User: The target is a small GTP-binding protein from Stanieria: MPEIAKKICLVGDFSVGKTSLIRRFVEDKFSDDYLSTVGVKISRKSISLSSEQKYQQLNLIIWDVEGHTKFKSITTNYLTGASGSIIVGDVTRKETLDRIKTHLELFLQINPQGIAIIALNKSDLIASEKLQKLASLYNFDNYPQVVKTYITSAKTGVYVNQIFEVLSIRILNPN

The starting design is a 65-residue minibinder: MTEAEKKIIGQGLARLQNEFPYEPELEWLFFLTIDSPDYEKEISKTDNKTAKRIFRETIEELKKQ

Computed backbone of the complex, before any changes:
């Protein structure tokens, strides 16, 4: 039974909802394993793949990487070897959205072959017309490594499964 | 967890990644091992001799703290 393991990272400023996105995805599905140590939270999630895929199962190792650590070389190692990233910003805090580019570029610098999804999180807290303006302003189409930008809410669950599942399929089927 | 312990763990992870840069299951096992009171049981889950040595050396350094 062919299995494959892939590492992904969630990155973004403090309190943008990275942990809540992971918990919403993991706890609402098959929950395998979880570790919380050394200033990082790691989840291991098995995803069954369709019979048309080369592999039958993807073991997704999900790293919740804090925005800063007291030991900077550990931060680089936490990102190292990731096939993909979810770059998270908080739609209620402009500075976290402004820093999405910085987080994206650091991830791609460490993992030049990596791909990314942008998550504009906490969408339940602002009006839909403002969300559309933010999506236009924080557009990353000029980065071919960015698969898609989603407007997400860990509270309501909107697009939470999609940010993980779409990223995973694109990791397994690179162009 | 002390700053010294974090440094030791970070160095162990860096060594592991230098040897095996695309082995996320080994990285998972490394942290599972660090977190386990019965670390030899967790170490035995791999046949990778270099990874086992890295895990054990990291644990021995942590014990000196």
């Amino acid at each position: 039974m062919p299995e494959i393991a892939k590492k992904i990272c969630l990155v973004g400023d403090f309190s943008v909802g990275k942990t809540s996105l992971i918990r919403r995805f993991v706890e609402d599905k098959f929950s395998d394993d979880y570790l919380s140590t050394v200033g990082v939270k790691i989840s291991r999630k098995s995803i069954s793949l369709s019979s048309e895929q080369k592999y039958q199962q993807l073991n997704l190792i999900i790293w919740d990487v804090e925005g800063h650590t007291k030991f900077k070389s550990i931060t680089t190692n936490y990102l190292t070897g990731a096939s993909g990233s979810i770059i998270v910003g908080d739609v209620t805090r402009k500075e976290t959205l402004d820093r999405i580019k910085t987080h994206l570029e650091l991830f791609l610098q460490i993992n030049p072959q990596g791909i990314a999804i942008i998550a504009l999180n906490k969408s339940d807290l602002i009006a839909s017309e403002k969300l559309q303006k933010l999506a236009s302003l924080y557009n990353f189409d000029n980065y071919p490594q960015v698969v898609k930008t989603y407007i997400t809410s860990a509270k309501t669950g909107v697009y939470v499964n999609q940010i993980f599942e779409v990223l995973s399929i694109r990791i397994l089927n690179p162009n | 967890m002390t700053e010294a312990e974090k440094k030791i763990i970070g160095q162990g992870l860096a060594r592991l990644q230098n040897e095996f840069p695309y082995e996320p299951e080994l990285e998972w096992l490394f942290f599972l091992t660090i977190d386990s009171p019965d670390y030899e049981k967790e170490i035995s889950k791999t046949d990778n001799k270099t990874a086992k040595r890295i895990f054990r050396e990291t644990i021995e350094e942590l014990k000196k703290q």

What is the site like?

Model: The target's strands present a hydrophobic patch of Ile42, Ile61 and Trp63, flanked by positively charged Lys7 and Arg44. Loop residues Leu35 and Val38 and a helix carrying Ile74, Asn77 and Tyr78 extend the surface. The binder's first helix lies against Val38, Asn77 and Tyr78, and its second covers the strands. All structures and binding effects here are predictions and may be mistaken. Each variant is compared with the parent, the best design so far.

User: What does Pro24Ile do in the binder's second helix?

Model: It scores below the parent. Isoleucine keeps proline's contacts with target Ala5, Lys6, Lys7 and Ile61, but binder Glu27 loses target Trp63 and binder Trp28 loses target Tyr34. Proline's rigid ring may help position this helix.

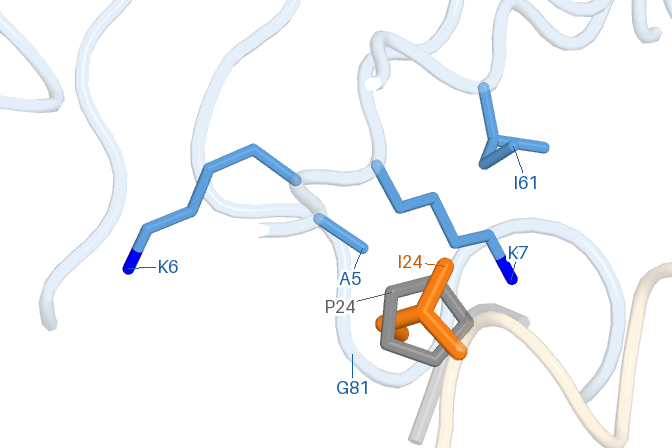
Pro24Ile beside target Ala5, Lys6, Lys7 and Ile61, with the old side chain gray, the new one orange and target residues blue. These views use one predicted model apiece and draw its polar contacts as dashes; some don't hold up in repeat predictions, and the text doesn't count them.

User: And Ile9Met with Glu25Tyr?

Model: The pair is predicted to weaken binding. Met9, in the first helix, still meets target Val38. Tyr25, in the second, gives up glutamate's salt bridge to target Arg44 and hydrogen bond to Asn59. Losing the charge is a plausible cause, though the mutations are not separated.

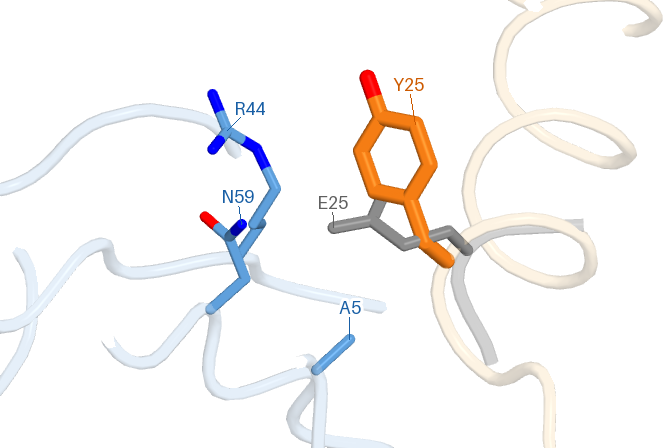
Glu25Tyr with target Ala5, Arg44 and Asn59.

User: What about Lys7Tyr in the binder's first helix?

Model: It scores far below the parent. This lysine has no stable hold on the target, yet the variant cannot be placed reliably. The contacts do not explain why.

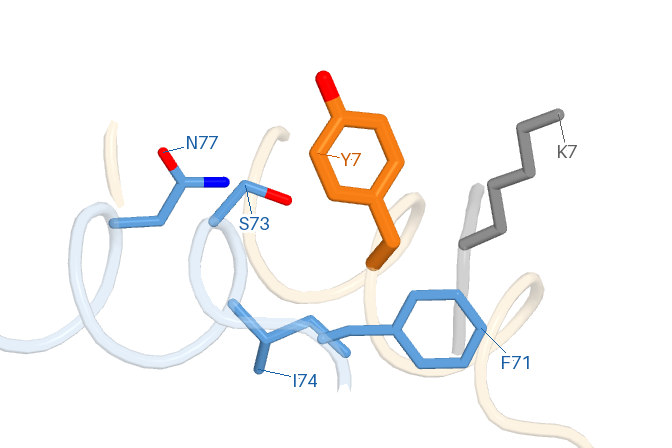
Lys7Tyr with target Phe71, Ser73, Ile74 and Asn77.

User: How does Gly10Tyr fare, a turn further along?

Model: It is predicted to impair binding severely. Glycine just grazes target Asn77, and with tyrosine no clear binding arrangement emerges. The ring may not fit between the helices.

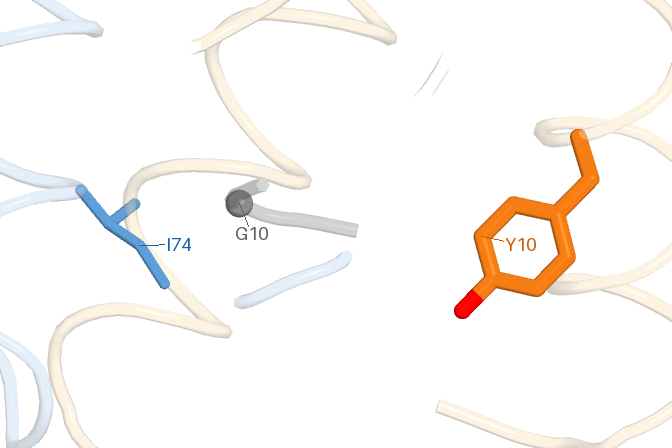
Gly10Tyr, overlaid on the parent's pose, near target Ile74.

User: What happens with Phe31Met in the second helix?

Model: It is predicted to strengthen binding and becomes the parent. Phenylalanine touches target Val38, Ile42 and Trp63; methionine keeps Ile42 and Trp63 and exchanges Val38 for Tyr78. A flexible hydrophobic chain may follow this surface better than a rigid ring.

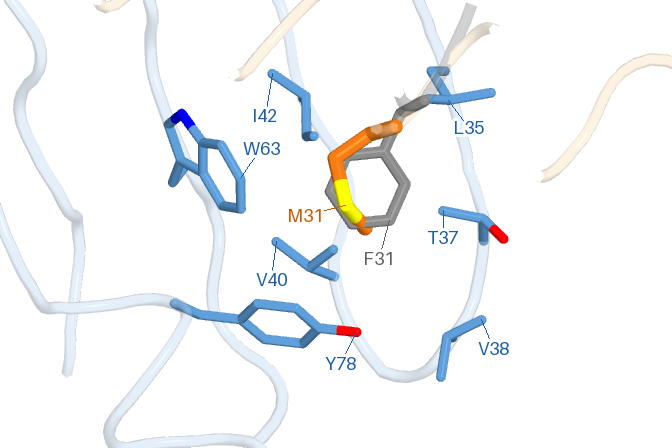
Phe31Met among target Val38, Ile42, Trp63 and Tyr78.

User: And Gly10Lys together with Tyr39Lys?

Model: This variant is far inferior by the score, and its placement is uncertain. Gly10 lightly brushes target Ile74 and Asn77, so lysine could crowd them. Tyr39, in the binder's third helix, has no lasting target contact. Either mutation could be responsible.

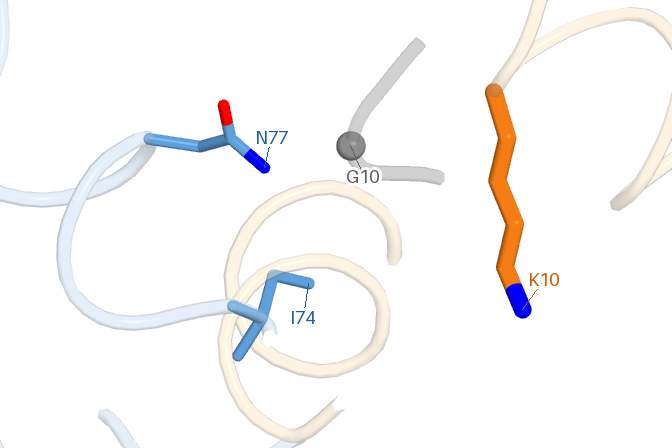
Gly10Lys, overlaid on the parent's pose, with target Ile74 and Asn77.

User: What about Pro24Ala with Tyr39Lys?

Model: They are predicted to destabilize the complex greatly, leaving no dependable pose. Alanine removes the ring that rests on target Ala5, Lys6 and Lys7, but with Tyr39Lys present its own effect is unknown.

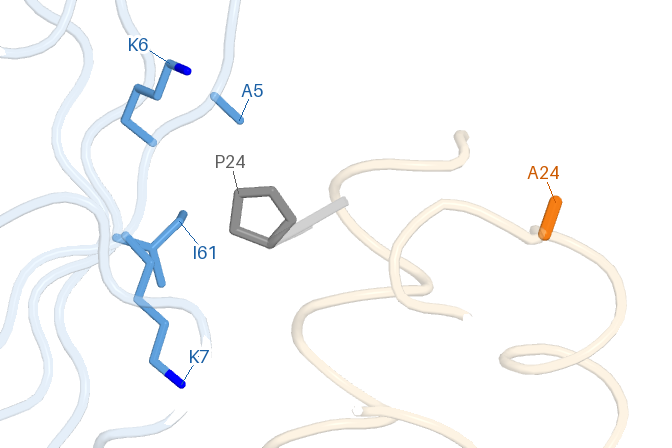
Pro24Ala, overlaid on the parent's pose, with target Ala5, Lys6, Lys7 and Ile61.

User: How does Gly10Val compare?

Model: It scores far below the parent, with no trustworthy placement. Even this modest, branched side chain seems too much opposite target Ile74 and Asn77.

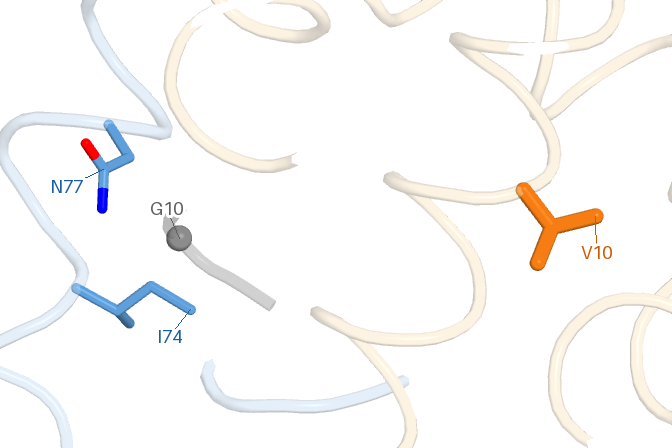
Gly10Val, overlaid on the parent's pose, with target Ile74 and Asn77.

User: And Tyr39Lys alone?

Model: It is predicted to weaken binding sharply. The pose becomes uncertain although the tyrosine makes no steady target contact, so it may support the binder's own fold. This mutation could account for both earlier results that include it.

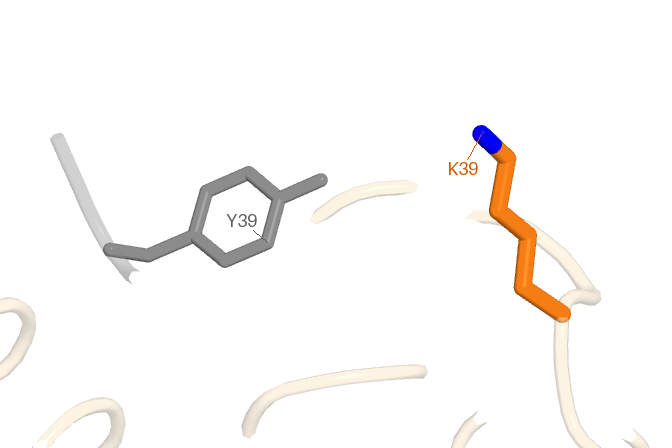
Tyr39Lys, overlaid on the parent's pose, with no target residue close enough to draw.

User: What does Gly10Val do alongside Ile43Glu?

Model: The combination is much inferior by the score, again without a settled pose. Ile43, in the third helix, does not engage the target. A charge there might disturb the fold, but Gly10Val already suffices for such a loss.

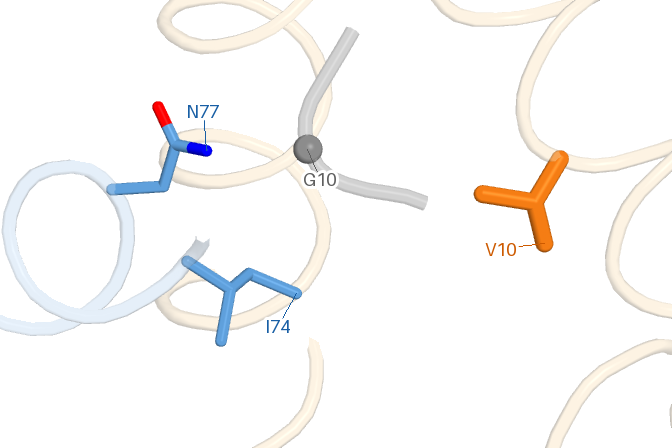
Gly10Val, overlaid on the parent's pose, beside target Ile74 and Asn77.

User: What about Asp35Ser in the second helix?

Model: It is predicted to impair binding greatly. Aspartate lies against target Leu35 and hydrogen-bonds to Thr37, while the serine variant has no reliable placement. Serine may be too small to hold this loop.

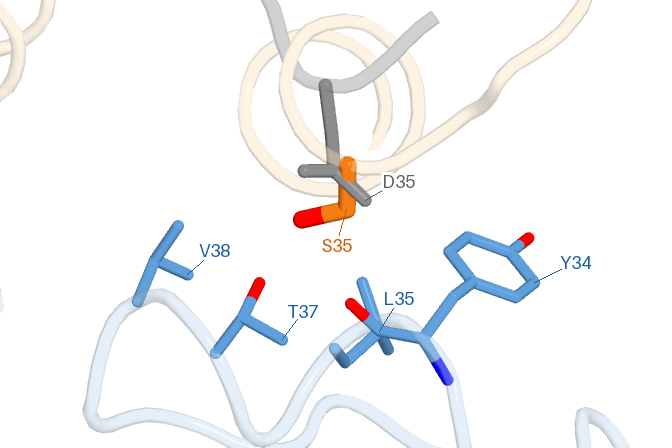
Asp35Ser with target Tyr34, Leu35, Thr37 and Val38.

User: And Tyr22Asn with Met31Phe?

Model: The variant scores below the parent. Neither residue at binder loop position 22 holds steadily to the target. Phe31 keeps methionine's partners and adds target Val38, so an extra contact need not help. This agrees with the earlier preference for methionine, although Tyr22Asn may contribute.

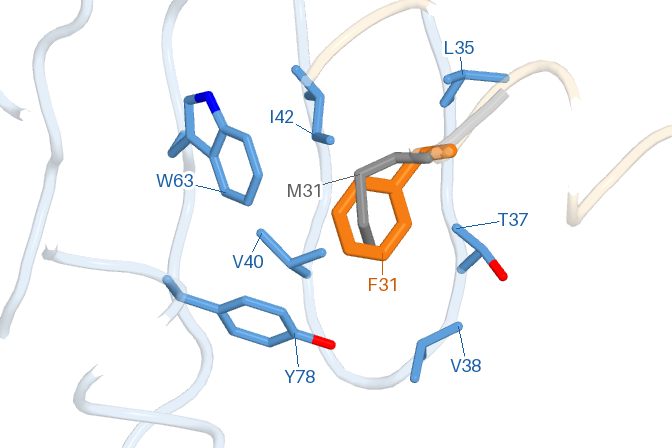
Met31Phe among target Val38, Ile42, Trp63 and Tyr78.

User: How does Leu13Ile fare in the first helix?

Model: It is predicted to destabilize the complex substantially. Leucine rests on target Asn77 and Tyr78; isoleucine keeps Tyr78 but trades Asn77 for Trp63. The two are isomers, so shape probably matters: isoleucine branches closer to the backbone.

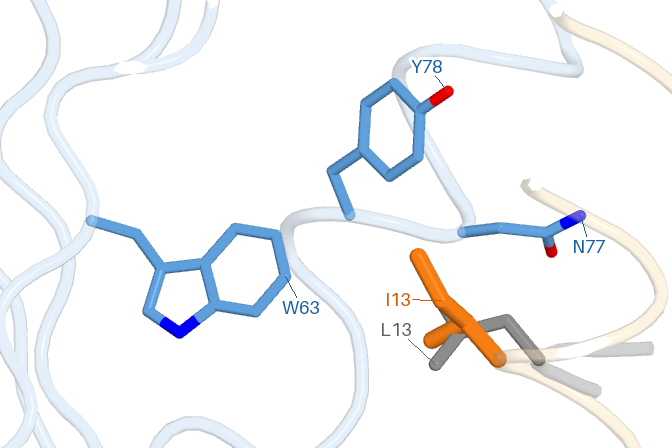
Leu13Ile with target Trp63, Asn77 and Tyr78.

User: What about Gln17Asn with Leu32Ala?

Model: Together they score far below the parent and give no convincing pose. Gln17, in the first helix, hydrogen-bonds to the target backbone at Asn77 and Thr80, which shorter asparagine may not reach. Leu32, in the second, only skims target Leu35. Their effects cannot be separated.

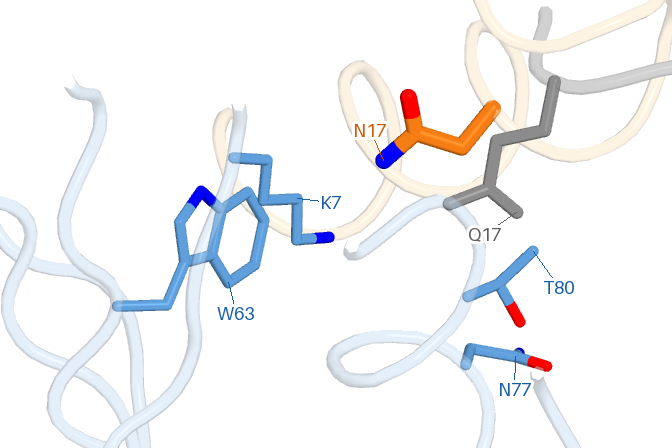
Gln17Asn with target Lys7, Trp63, Asn77 and Thr80.

User: And Met31Gly?

Model: It is predicted to weaken binding drastically, and the pose is no longer well defined. Glycine removes the side chain covering target Ile42, Trp63 and Tyr78, probably leaving a cavity and loosening the helix.

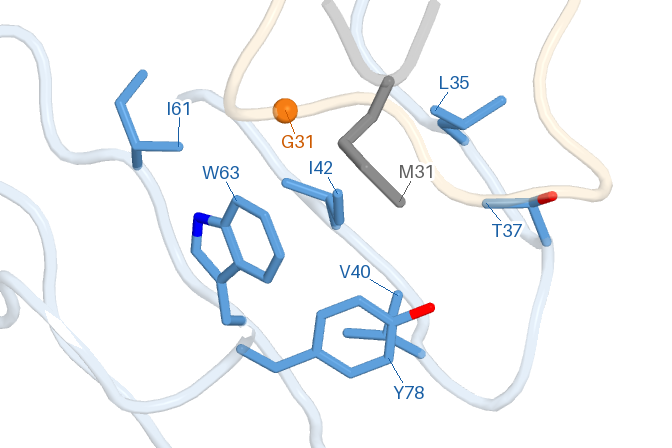
Met31Gly, overlaid on the parent's pose, with target Ile42, Trp63 and Tyr78.

User: What happens with Trp28Val and Asp35Thr?

Model: The pair is predicted to stabilize the complex and is carried forward as the parent. Tryptophan spreads across target Asp33, Tyr34, Leu35, Ile42, Arg44 and Ile61, whereas valine keeps only the isoleucines. Thr35 loses the hydrogen bond to target Thr37 but touches Val38 as well as Leu35. Binder Met1 also gains target Phe71, and binder Glu25 gains Ile61.

Valine may let the helix sit more snugly, and threonine's methyl group, which serine lacks, may suit the hydrophobic loop residues. Neither mutation can be credited alone.

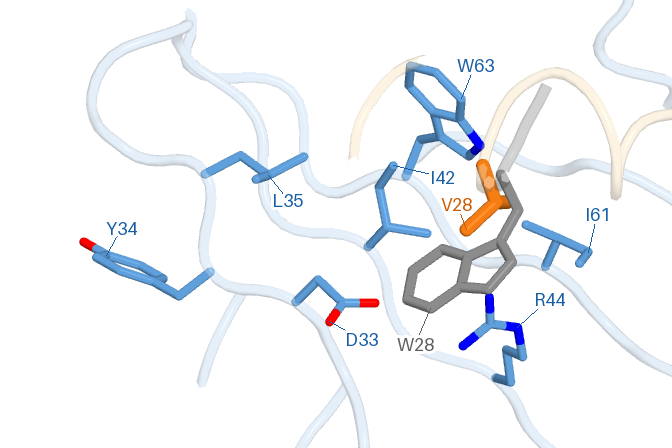
Trp28Val with target Asp33, Tyr34, Leu35, Ile42, Arg44 and Ile61.

User: And Glu3His with Pro24Trp?

Model: This variant is inferior by the score. His3, in the first helix, loses glutamate's hydrogen bond to target Ser73. Trp24 keeps proline's partners and adds target Lys7, Gly81 and a hydrogen bond to Ala5's backbone. However, binder Glu25 and Val28 lose target Ile61, and binder Met1 loses Phe71. The large ring may displace the helix, though either mutation could matter.

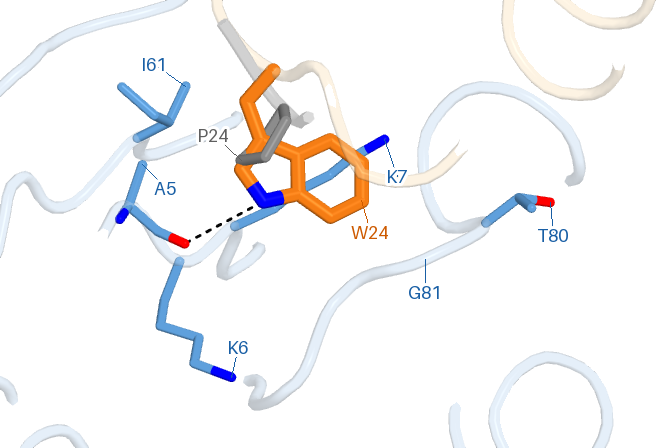
Pro24Trp with target Ala5, Lys6, Lys7, Ile61 and Gly81.

User: What about Glu27Lys with Leu32Pro?

Model: They are predicted to impair binding heavily, with no reliable arrangement. Glu27 forms a salt bridge with target Lys7 and touches Trp63, so lysine would bring like charges together. Proline replaces a leucine touching target Asp33 and could kink the second helix. Both explanations are plausible.

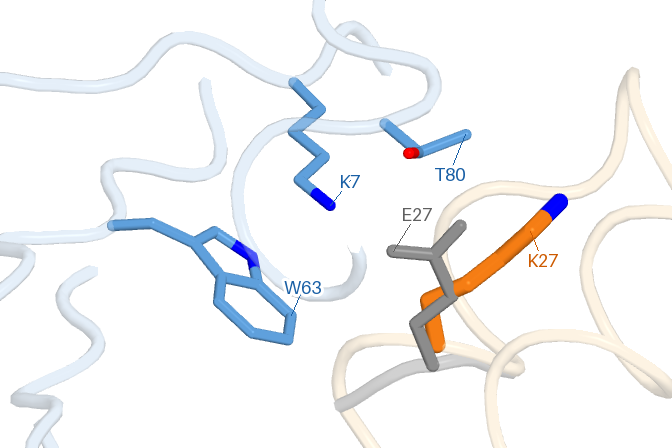
Glu27Lys, overlaid on the parent's pose, with target Lys7, Trp63 and Thr80.

User: And Gly10Lys alone?

Model: It scores far below the parent. Glycine's backbone hydrogen bond to target Asn77 disappears, and lysine only brushes Ser73 and Asn77. Binder Glu3 loses target Ser73, Ile9 loses Ile74, and Glu25 loses Ile61. As with tyrosine and valine, a side chain here seems to prevent close approach.

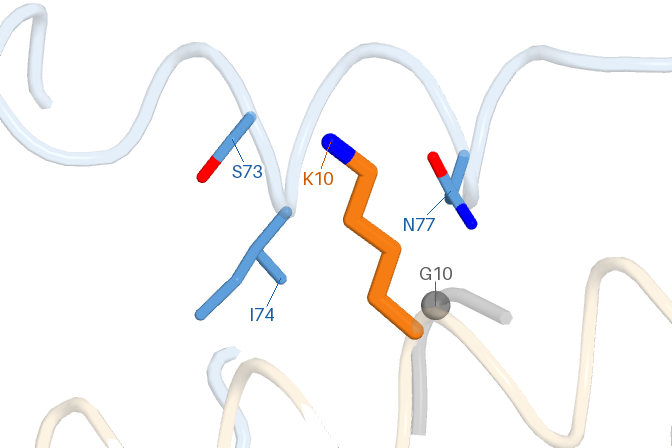
Gly10Lys with target Ser73, Ile74 and Asn77.

User: Which design comes out best?

Model: The one carrying Trp28Val, Phe31Met and Asp35Thr, which scores far above the start and has a confidently predicted interface: MTEAEKKIIGQGLARLQNEFPYEPELEVLFMLTITSPDYEKEISKTDNKTAKRIFRETIEELKKQ

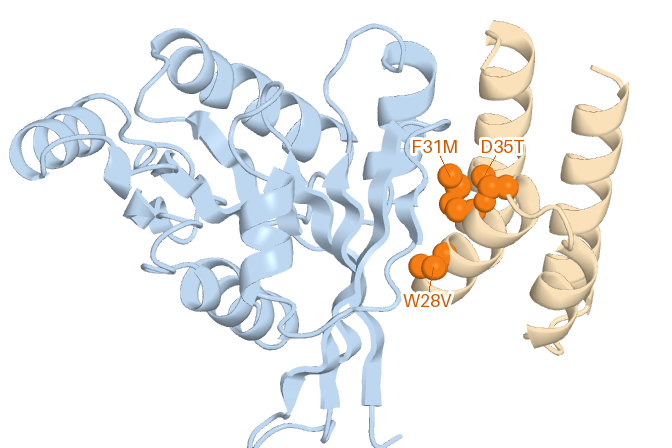
The final complex, with the target pale blue, the binder pale orange and side chains that differ from the start as orange spheres.

User: What does this target want from a binder?

Model: The predictions favor hydrophobic side chains of moderate size along the binder's second helix. Met31 covers target Val38, Ile42, Trp63 and Tyr78. Val28, on target Ile42 and Ile61, and Thr35, on Leu35 and Val38, are favored as a pair. Pro24 suits the strand edge. Acidic Glu25 and Glu27 complement target Arg44 and Lys7, although neither is changed in isolation.

In the first helix, they favor glycine at 10, close against target Asn77, and leucine at 13, on Asn77 and Tyr78. Gln17 touches target Thr80 and seems worth keeping.

They disfavor added bulk at binder position 10, isoleucine at 13 or 24, glycine at 31 and serine at 35. Binder Lys7 and Tyr39 are also best retained, since replacing either carries a large predicted cost despite their lack of steady target contacts.